Fitting a minibinder around an aspartate loop

An aspartate sits in a loop of a DUF4242 domain-containing protein from Gammaproteobacteria, offering a binder a negative charge, a backbone open to hydrogen bonding and nonpolar neighbours to lean on. Here a 92-residue minibinder meets that site in a ranked series of variants. Every outcome rests on scoring the interface of a predicted structure, so neither structures nor results are measured.

Target sequence: MPMYVIEREVPGAHELTAEQLQEASRQSNAVRNELGSADLQWMHSYISEDKIYCVYIAKDTDIIQEHSRCLDIPISRVCRVGSVTNPTTGGA

Starting binder: SRRKIDERAFKRDLLESLRERRPGASEEELRAAVERRYRNNMGFQAGAFEVMDDAELLDAADRMARVFVRGYGDDYDEETARRIFRRALGVD

The predicted pose of the binder on its target:
């Protein structure tokens, strides 16, 4: 299944507490279970100053959009991942 | 200065907009959507909004309004969304 990075606008994201992130993660997991977690796998998310970048493995973008609709959290961008590189890609 | 989100105003204004735009939806469906949208897009960042100044709050309100219009375009126009977020954050 393809990998996707999605962006969400979250003004003040860097101020989110561990407890707030825990609750958001529970809600996301519950929706993924309802939609079929085999078709939508959440890898992790990055919390920046004012955006959240979520990394999914999903059968298509339709299930990603349905997950967003179930949570009522809009997505500002969806990018399909072509490749992943790291230091070991260059022999480190 | 610490600012509290005007939760009652946000939910009232959003519910009124949804009633106008979705006349066939039940009140139960609309109120559930309002609760999810508040919780996941306003309540989630409440601590961050409390420490923002007026310029930061105005920017946050307008960014969130644009994302809502792009994600839920049949539910809002940009002027209405901007008013809802600005009023809720006290920068109208």
């Amino acid at each position: 299944m393809p990998m996707y990075v999605i962006e969400r606008e979250v003004p003040g994201a860097h101020e989110l507490t561990a407890e707030q992130l825990q609750e958001a993660s529970r809600q996301s997991n519950a929706v993924r279970n309802e939609l079929g977690s085999a078709d939508l796998q959440w890898m992790h998310s990055y919390i920046s100053e004012d955006k959240i970048y979520c990394v999914y493995i999903a059968k298509d973008t339709d299930i990603i959009q349905e997950h967003s609709r179930c949570l009522d959290i809009p997505i500002s961008r969806v990018c399909r991942v072509g490749s992943v590189t790291n230091p070991t890609t260059g022999g480190a | 200065s610490r600012r509290k989100i005007d939760e009652r105003a946000f939910k009232r204004d959003l519910l009124e907009s949804l009633r106008e735009r979705r006349p066939g939806a039940s009140e139960e469906e609309l109120r559930a959507a309002v609760e999810r949208r508040y919780r996941n897009n306003m309540g989630f960042q409440a601590g961050a909004f409390e420490v923002m100044d007026d310029a930061e709050l105005l920017d946050a309100a307008d960014r969130m309004a644009r994302v809502f219009v792009r994600g839920y375009g049949d539910d809002y126009d940009e002027e209405t969304a901007r008013r809802i977020f600005r009023r809720a954050l006290g920068v109208d």

The aspartate is the target's Asp72. From the binder's second helix, Arg36 and Arg37 form salt bridges with it, while Asn41 hydrogen-bonds to its backbone. The binder's third helix lies against target Pro11 and Pro74. Each replacement below is made in the binder and judged against the running best, initially this starting design.

The first variant combines p.Arg39Gln, p.Asn40Thr, p.Asn41Val and p.Met64Arg, and ranks far worse. Originally, binder Arg39 and Asn40 hydrogen-bond to target Gln27, Asn40 and Asn41 hold the target backbone at Leu71 and Asp72, and Met64 rests on target Pro11. The variant cannot be placed reliably. Disrupting the polar network is a plausible cause, but no single replacement can be blamed.

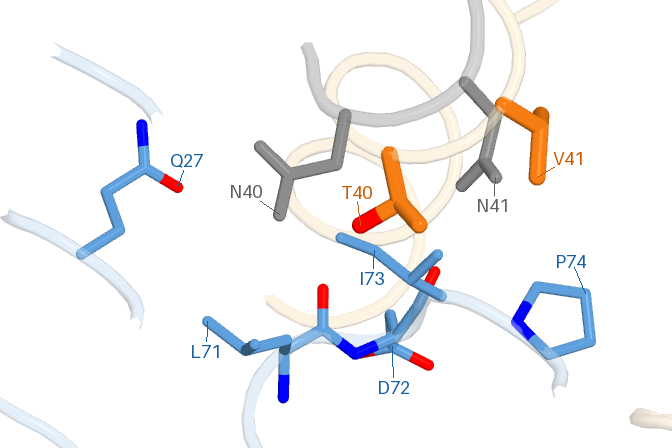
Replacements p.Asn40Thr and p.Asn41Val on the earlier pose, with old side chains gray, new ones orange, and target residues including Gln27, Leu71 and Asp72 blue. Here and below, any dashes link polar atoms that lie close in one sampled model; the discussion ignores those that don't recur across predictions.

In the second helix, p.Gly43Thr ranks lower. The glycine has no consistent target contact, and the threonine variant's binding arrangement is uncertain, so contacts do not explain the loss.

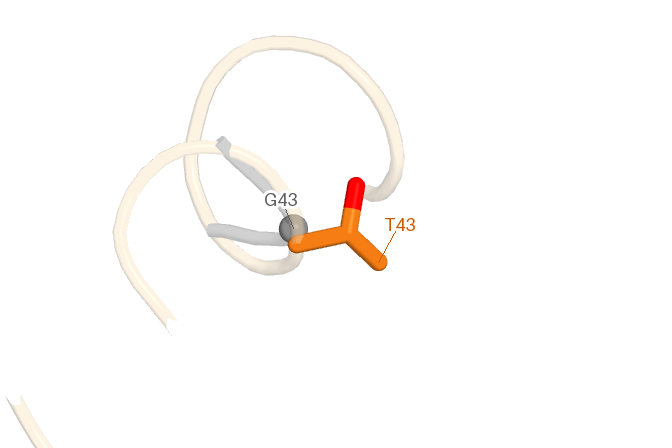
Replacement p.Gly43Thr, with no target residue close enough to draw.

Next door, p.Phe44Tyr is predicted to be deleterious. The phenylalanine nestles among target Val10, Leu16, Gln20, Ala24 and Ile52. Tyrosine yields no dependable complex, perhaps because its hydroxyl is costly to bury in these mostly nonpolar surroundings.

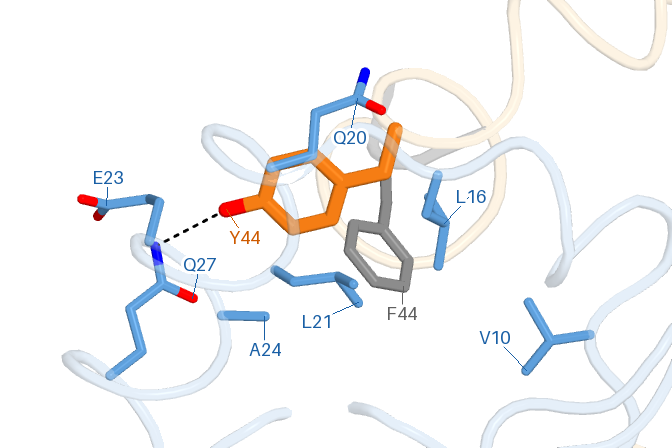
Replacement p.Phe44Tyr among target Val10, Leu16, Gln20 and Ala24.

With p.Asn41Phe, the design is far inferior by the score. A phenyl ring cannot reproduce the asparagine's hydrogen bond to the backbone of target Asp72, and it needs more room. Either could explain why the prediction finds no convincing fit.

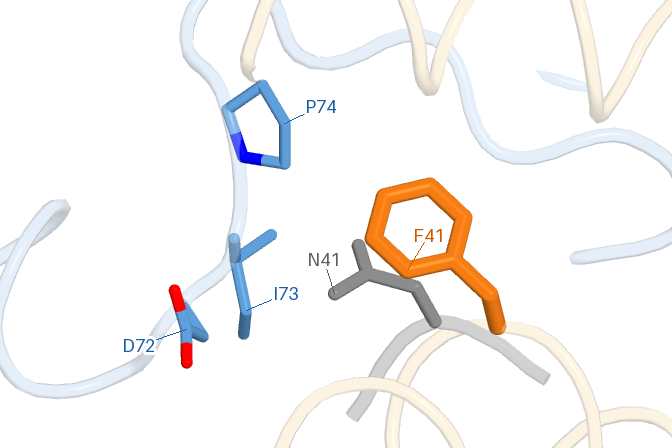
Replacement p.Asn41Phe beside target Asp72, Ile73 and Pro74.

In the third helix, p.Gly71Phe ranks far better and becomes the running best. Glycine only grazes target Pro74, whereas the ring lies against Ser68, Arg69, Pro74 and Ile75, probably covering surface that was left open. Elsewhere, binder Tyr72 gains a hydrogen bond to target Asp72, and binder Phe44 trades its packing with target Val10, Leu16 and Gln20 for Glu23.

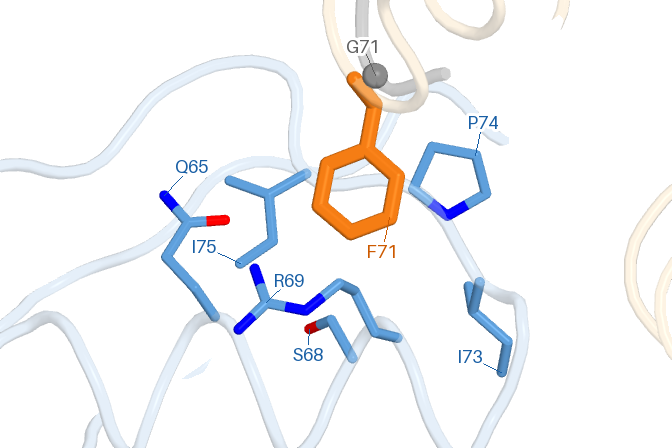
Replacement p.Gly71Phe with target Ser68, Arg69, Pro74 and Ile75.

Together, p.Asn41Phe, p.Gln45Tyr, p.Asp53Ser and p.Phe71Ala rank far lower, with no trustworthy pose. The set removes the new ring, repeats an unfavourable replacement at position 41 and alters the glutamine touching target Val10. Binder Asp53, in a loop, has no lasting contact to lose.

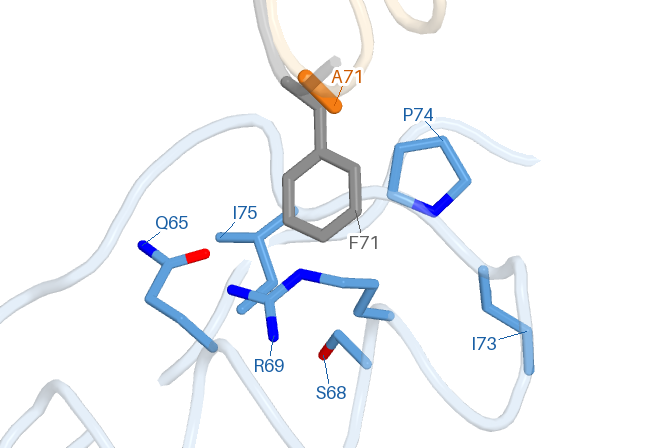
Replacement p.Phe71Ala facing target Ser68, Arg69, Pro74 and Ile75.

Near the end of the second helix, p.Val51Lys is predicted to be beneficial and is carried forward. Valine makes no regular contact, but lysine lies along target Glu15 and forms a salt bridge with it. Its length and positive charge apparently bring this acid within reach.

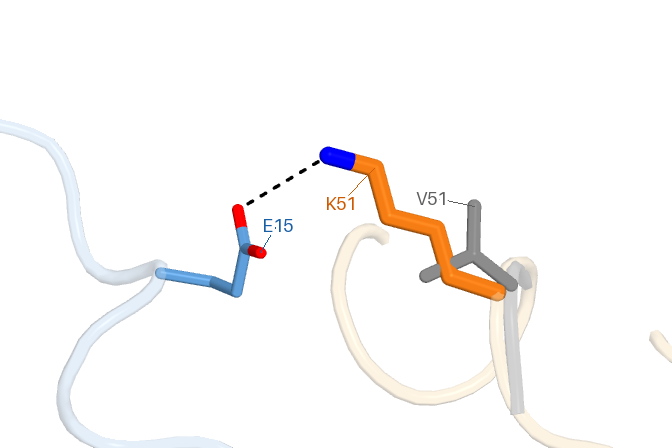
Replacement p.Val51Lys next to target Glu15.

The combination of p.Arg39Glu, p.Asn40Tyr, p.Phe71Trp and p.Tyr72Phe ranks far worse. It changes the binder's hydrogen-bonding partners for target Gln27, Leu71 and Asp72, and enlarges the ring beside target Pro74. Lost bonds or crowding could be responsible, though there is no reliable structure to consult.

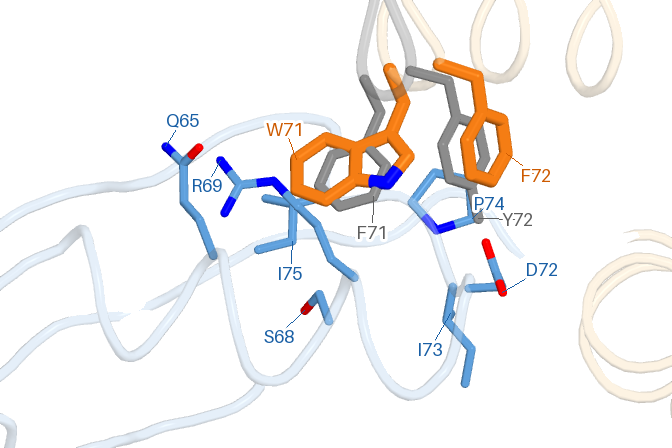
Replacements p.Phe71Trp and p.Tyr72Phe near target Arg69, Asp72 and Pro74.

The replacement p.Gln45Gly is predicted to be strongly deleterious. Glutamine touches target Val10 and hydrogen-bonds to the backbone of Pro11, which glycine merely brushes. Binder Asn40 also loses its bond to target Gln27, although binder Tyr72 gains one to the backbone of target Asp72. Besides removing contacts, flexible glycine may loosen the second helix.

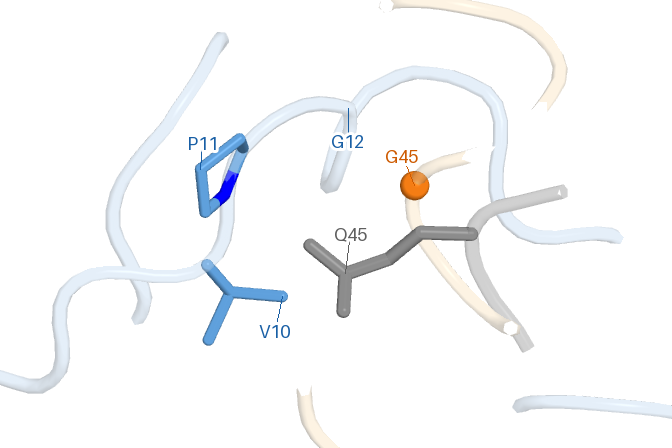
Replacement p.Gln45Gly beside target Val10, Pro11 and Gly12.

On its own, p.Asn40Ile ranks far lower. The asparagine links target Gln27 and the Leu71 backbone through hydrogen bonds while resting on Ile73. Isoleucine offers only nonpolar surface and leaves the pose unresolved, suggesting that the amide matters here.

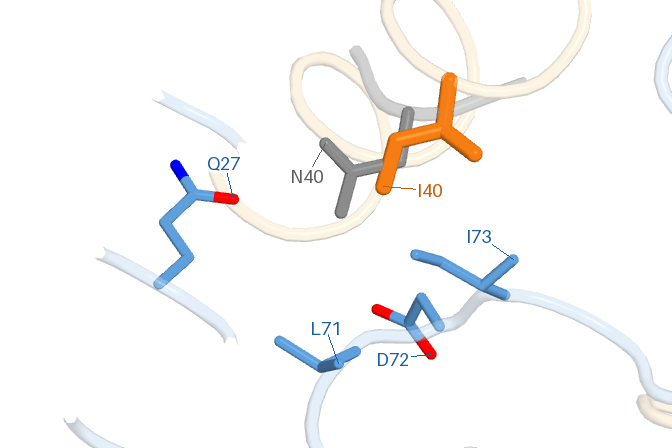
Replacement p.Asn40Ile with target Gln27, Leu71, Asp72 and Ile73.

A variant carrying p.Arg37Glu, p.Phe49Tyr, p.Met52Leu and p.Phe71Arg is far inferior by the score and cannot be positioned with confidence. It reverses a charge facing target Asp72 and gives up the ring at binder position 71, both plausible costs. Binder Met52 contacts target Pro11 and Phe49 scarcely reaches it, but their share of the loss is unknown.

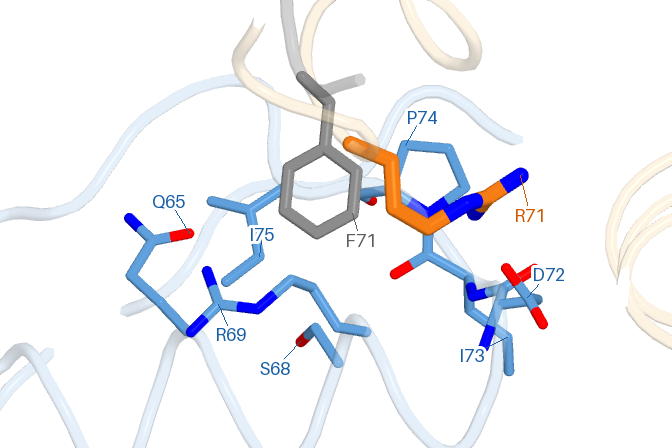
Replacement p.Phe71Arg laid onto the earlier pose, near target Ser68, Arg69 and Pro74.

The set p.Ile5Val, p.Ala33Thr, p.Phe68His and p.Tyr72Phe ranks better, and all four enter the running best. Binder Phe72 gives up tyrosine's hydrogen bond but packs along target Asp72, Ile73 and Pro74, and binder Phe44 regains packing with target Gln20. Otherwise little changes: binder position 68 stays on target Pro74, position 33 still skims target Asp72, and position 5 has no stable contact. Broader packing may help, but no replacement is isolated.

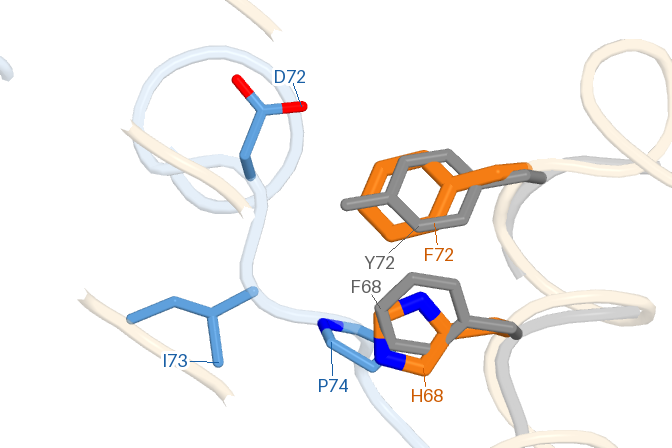
Replacements p.Tyr72Phe and p.Phe68His against target Asp72, Ile73 and Pro74.

Combining p.Ala48Thr, p.Ala60Leu, p.Met64Phe and p.Phe72Ile is predicted to be highly deleterious, and no clear pose emerges. Binder Ala48 sits against target Gly12 and Glu15, while binder Ala60 and Met64 meet target Pro11. Bulkier side chains may not fit there, and losing the ring at binder position 72 could add to the cost.

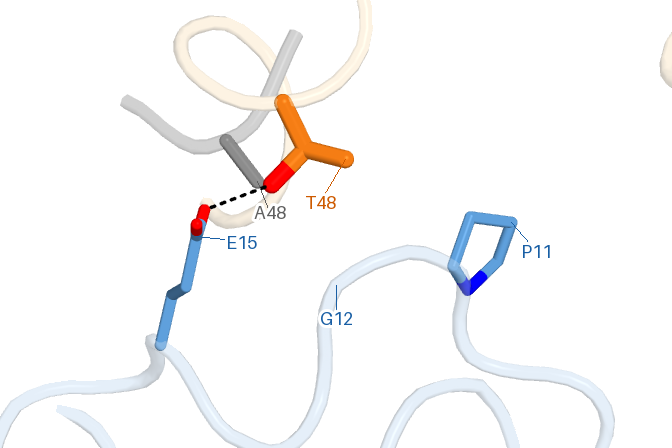
Replacement p.Ala48Thr near target Pro11, Gly12 and Glu15.

With p.Asn41Tyr, p.Arg63Ile, p.Arg70Ile and p.Phe72Tyr, the design ranks far worse and its placement is doubtful. Isoleucine cannot keep binder Arg63's salt bridges to target Glu9 and Asp50, and a ring again displaces binder Asn41. These seem likelier causes than changing Arg70, which hardly meets target Ser76, or restoring a tyrosine that earlier designs carry.

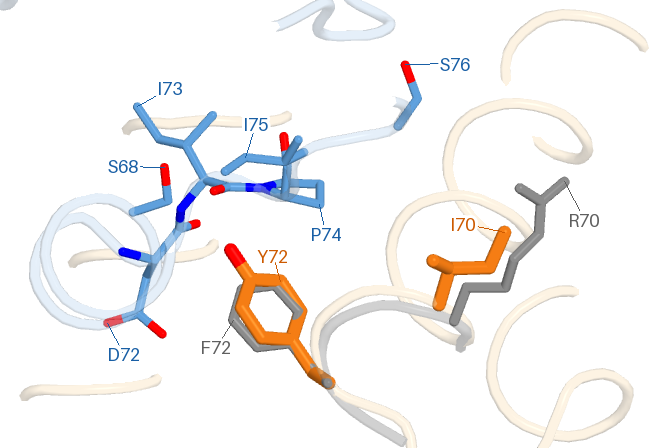
Replacements p.Phe72Tyr and p.Arg70Ile on the earlier pose, with target Asp72, Pro74 and Ser76.

In the third helix, p.Phe72Arg ranks lower. Arginine stays against target Asp72 and adds a salt bridge, but loses the ring's packing with Ile73 and Pro74. Another charge pair at an already partnered aspartate seems to be worth less than that nonpolar contact.

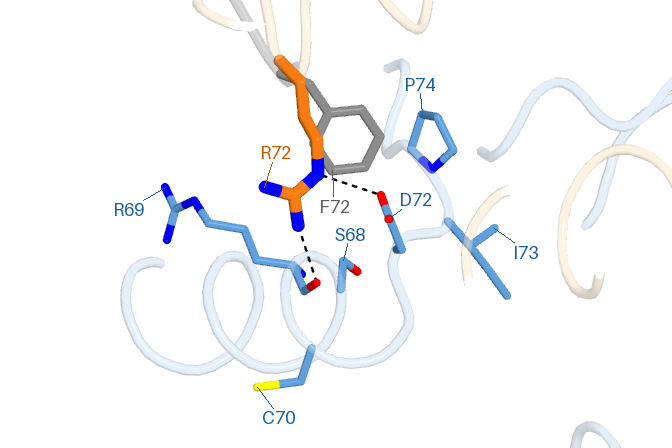
Replacement p.Phe72Arg beside target Asp72, Ile73 and Pro74.

One position earlier, p.Phe71Ile is far inferior by the score. Isoleucine keeps contact with target Pro74 and its backbone hydrogen-bonds to Arg69, while binder Val67 picks up target Ser76. However, the packing with target Ser68, Arg69 and Ile75 disappears. Being hydrophobic appears insufficient without the ring's breadth.

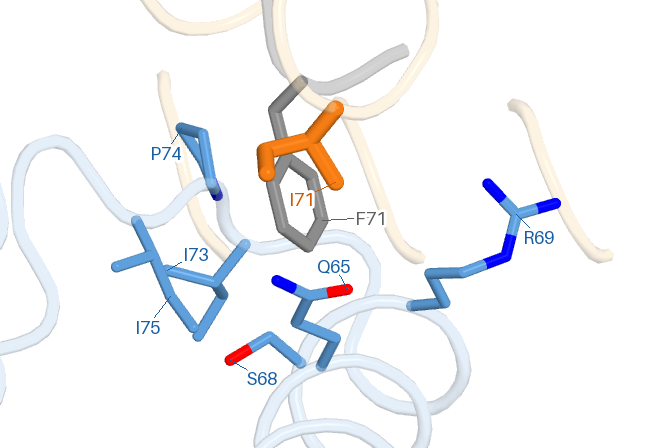
Replacement p.Phe71Ile among target Ser68, Arg69, Pro74 and Ile75.

Back in the second helix, p.Arg37Glu ranks far worse. Arginine pairs with target Asp72, whereas the glutamate variant has no credible pose. Repulsion between like charges is the natural inference.

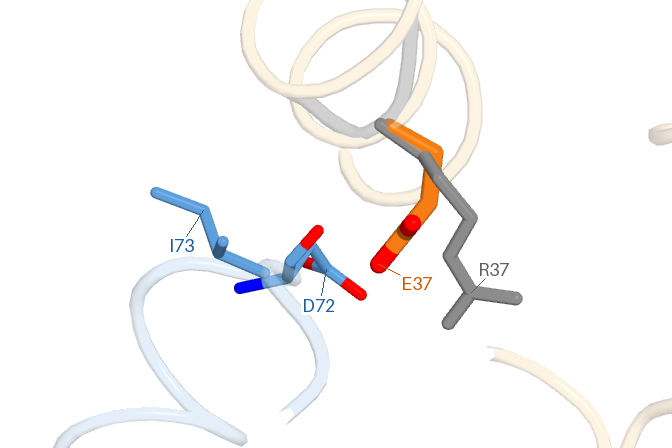
Replacement p.Arg37Glu laid onto the earlier pose, with target Asp72 and Ile73.

At the same position, p.Arg37His ranks worse. Histidine still touches target Asp72, but a hydrogen bond takes the place of the salt bridge. A shorter, mostly neutral side chain costing less than an acidic one fits a preference for positive charge.

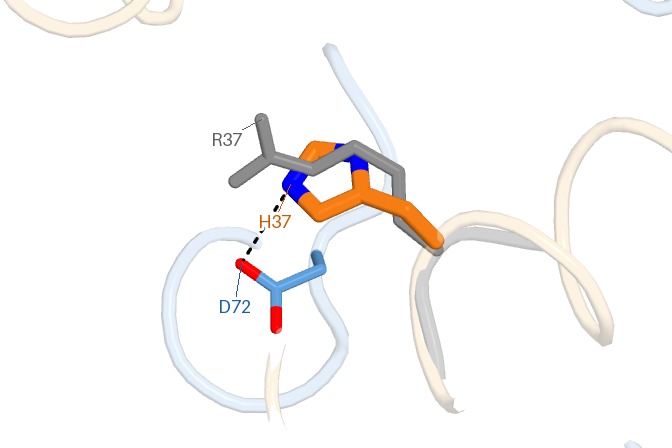
Replacement p.Arg37His next to target Asp72.

The overall best carries p.Ile5Val, p.Ala33Thr, p.Val51Lys, p.Phe68His, p.Gly71Phe and p.Tyr72Phe. It is far superior to the start by the score, and its interface is predicted with confidence.

Final binder: SRRKVDERAFKRDLLESLRERRPGASEEELRATVERRYRNNMGFQAGAFEKMDDAELLDAADRMARVHVRFFGDDYDEETARRIFRRALGVD

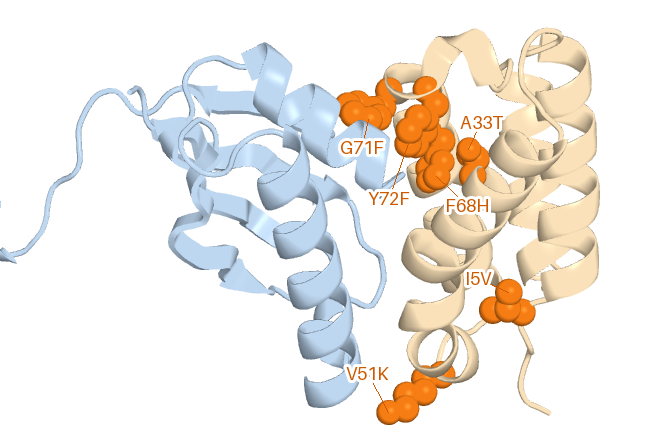
The final complex, with the target pale blue, the binder pale orange and side chains that differ from the start as orange spheres.

Against this target, the predictions favour a binder that meets Asp72 with arginines at positions 36 and 37 and holds the nearby backbone with asparagines at 40 and 41. They favour phenylalanine at 71, spread across target Ser68, Arg69, Pro74 and Ile75, with another aromatic ring at 72. Further along the second helix, they prefer phenylalanine at 44, glutamine at 45 beside target Val10, and lysine at 51 for target Glu15. Binder Arg63 facing the target's acids, and small residues at 48 and 60, also look worth keeping, though that evidence comes only from combined replacements.

The predictions disfavour an acid at binder position 37, hydrophobic substitutes for the two asparagines, threonine at 43, tyrosine at 44 and glycine at 45. They also weigh against trading the rings at 71 and 72 for side chains that cover less of the target, even when a new polar contact comes with the trade.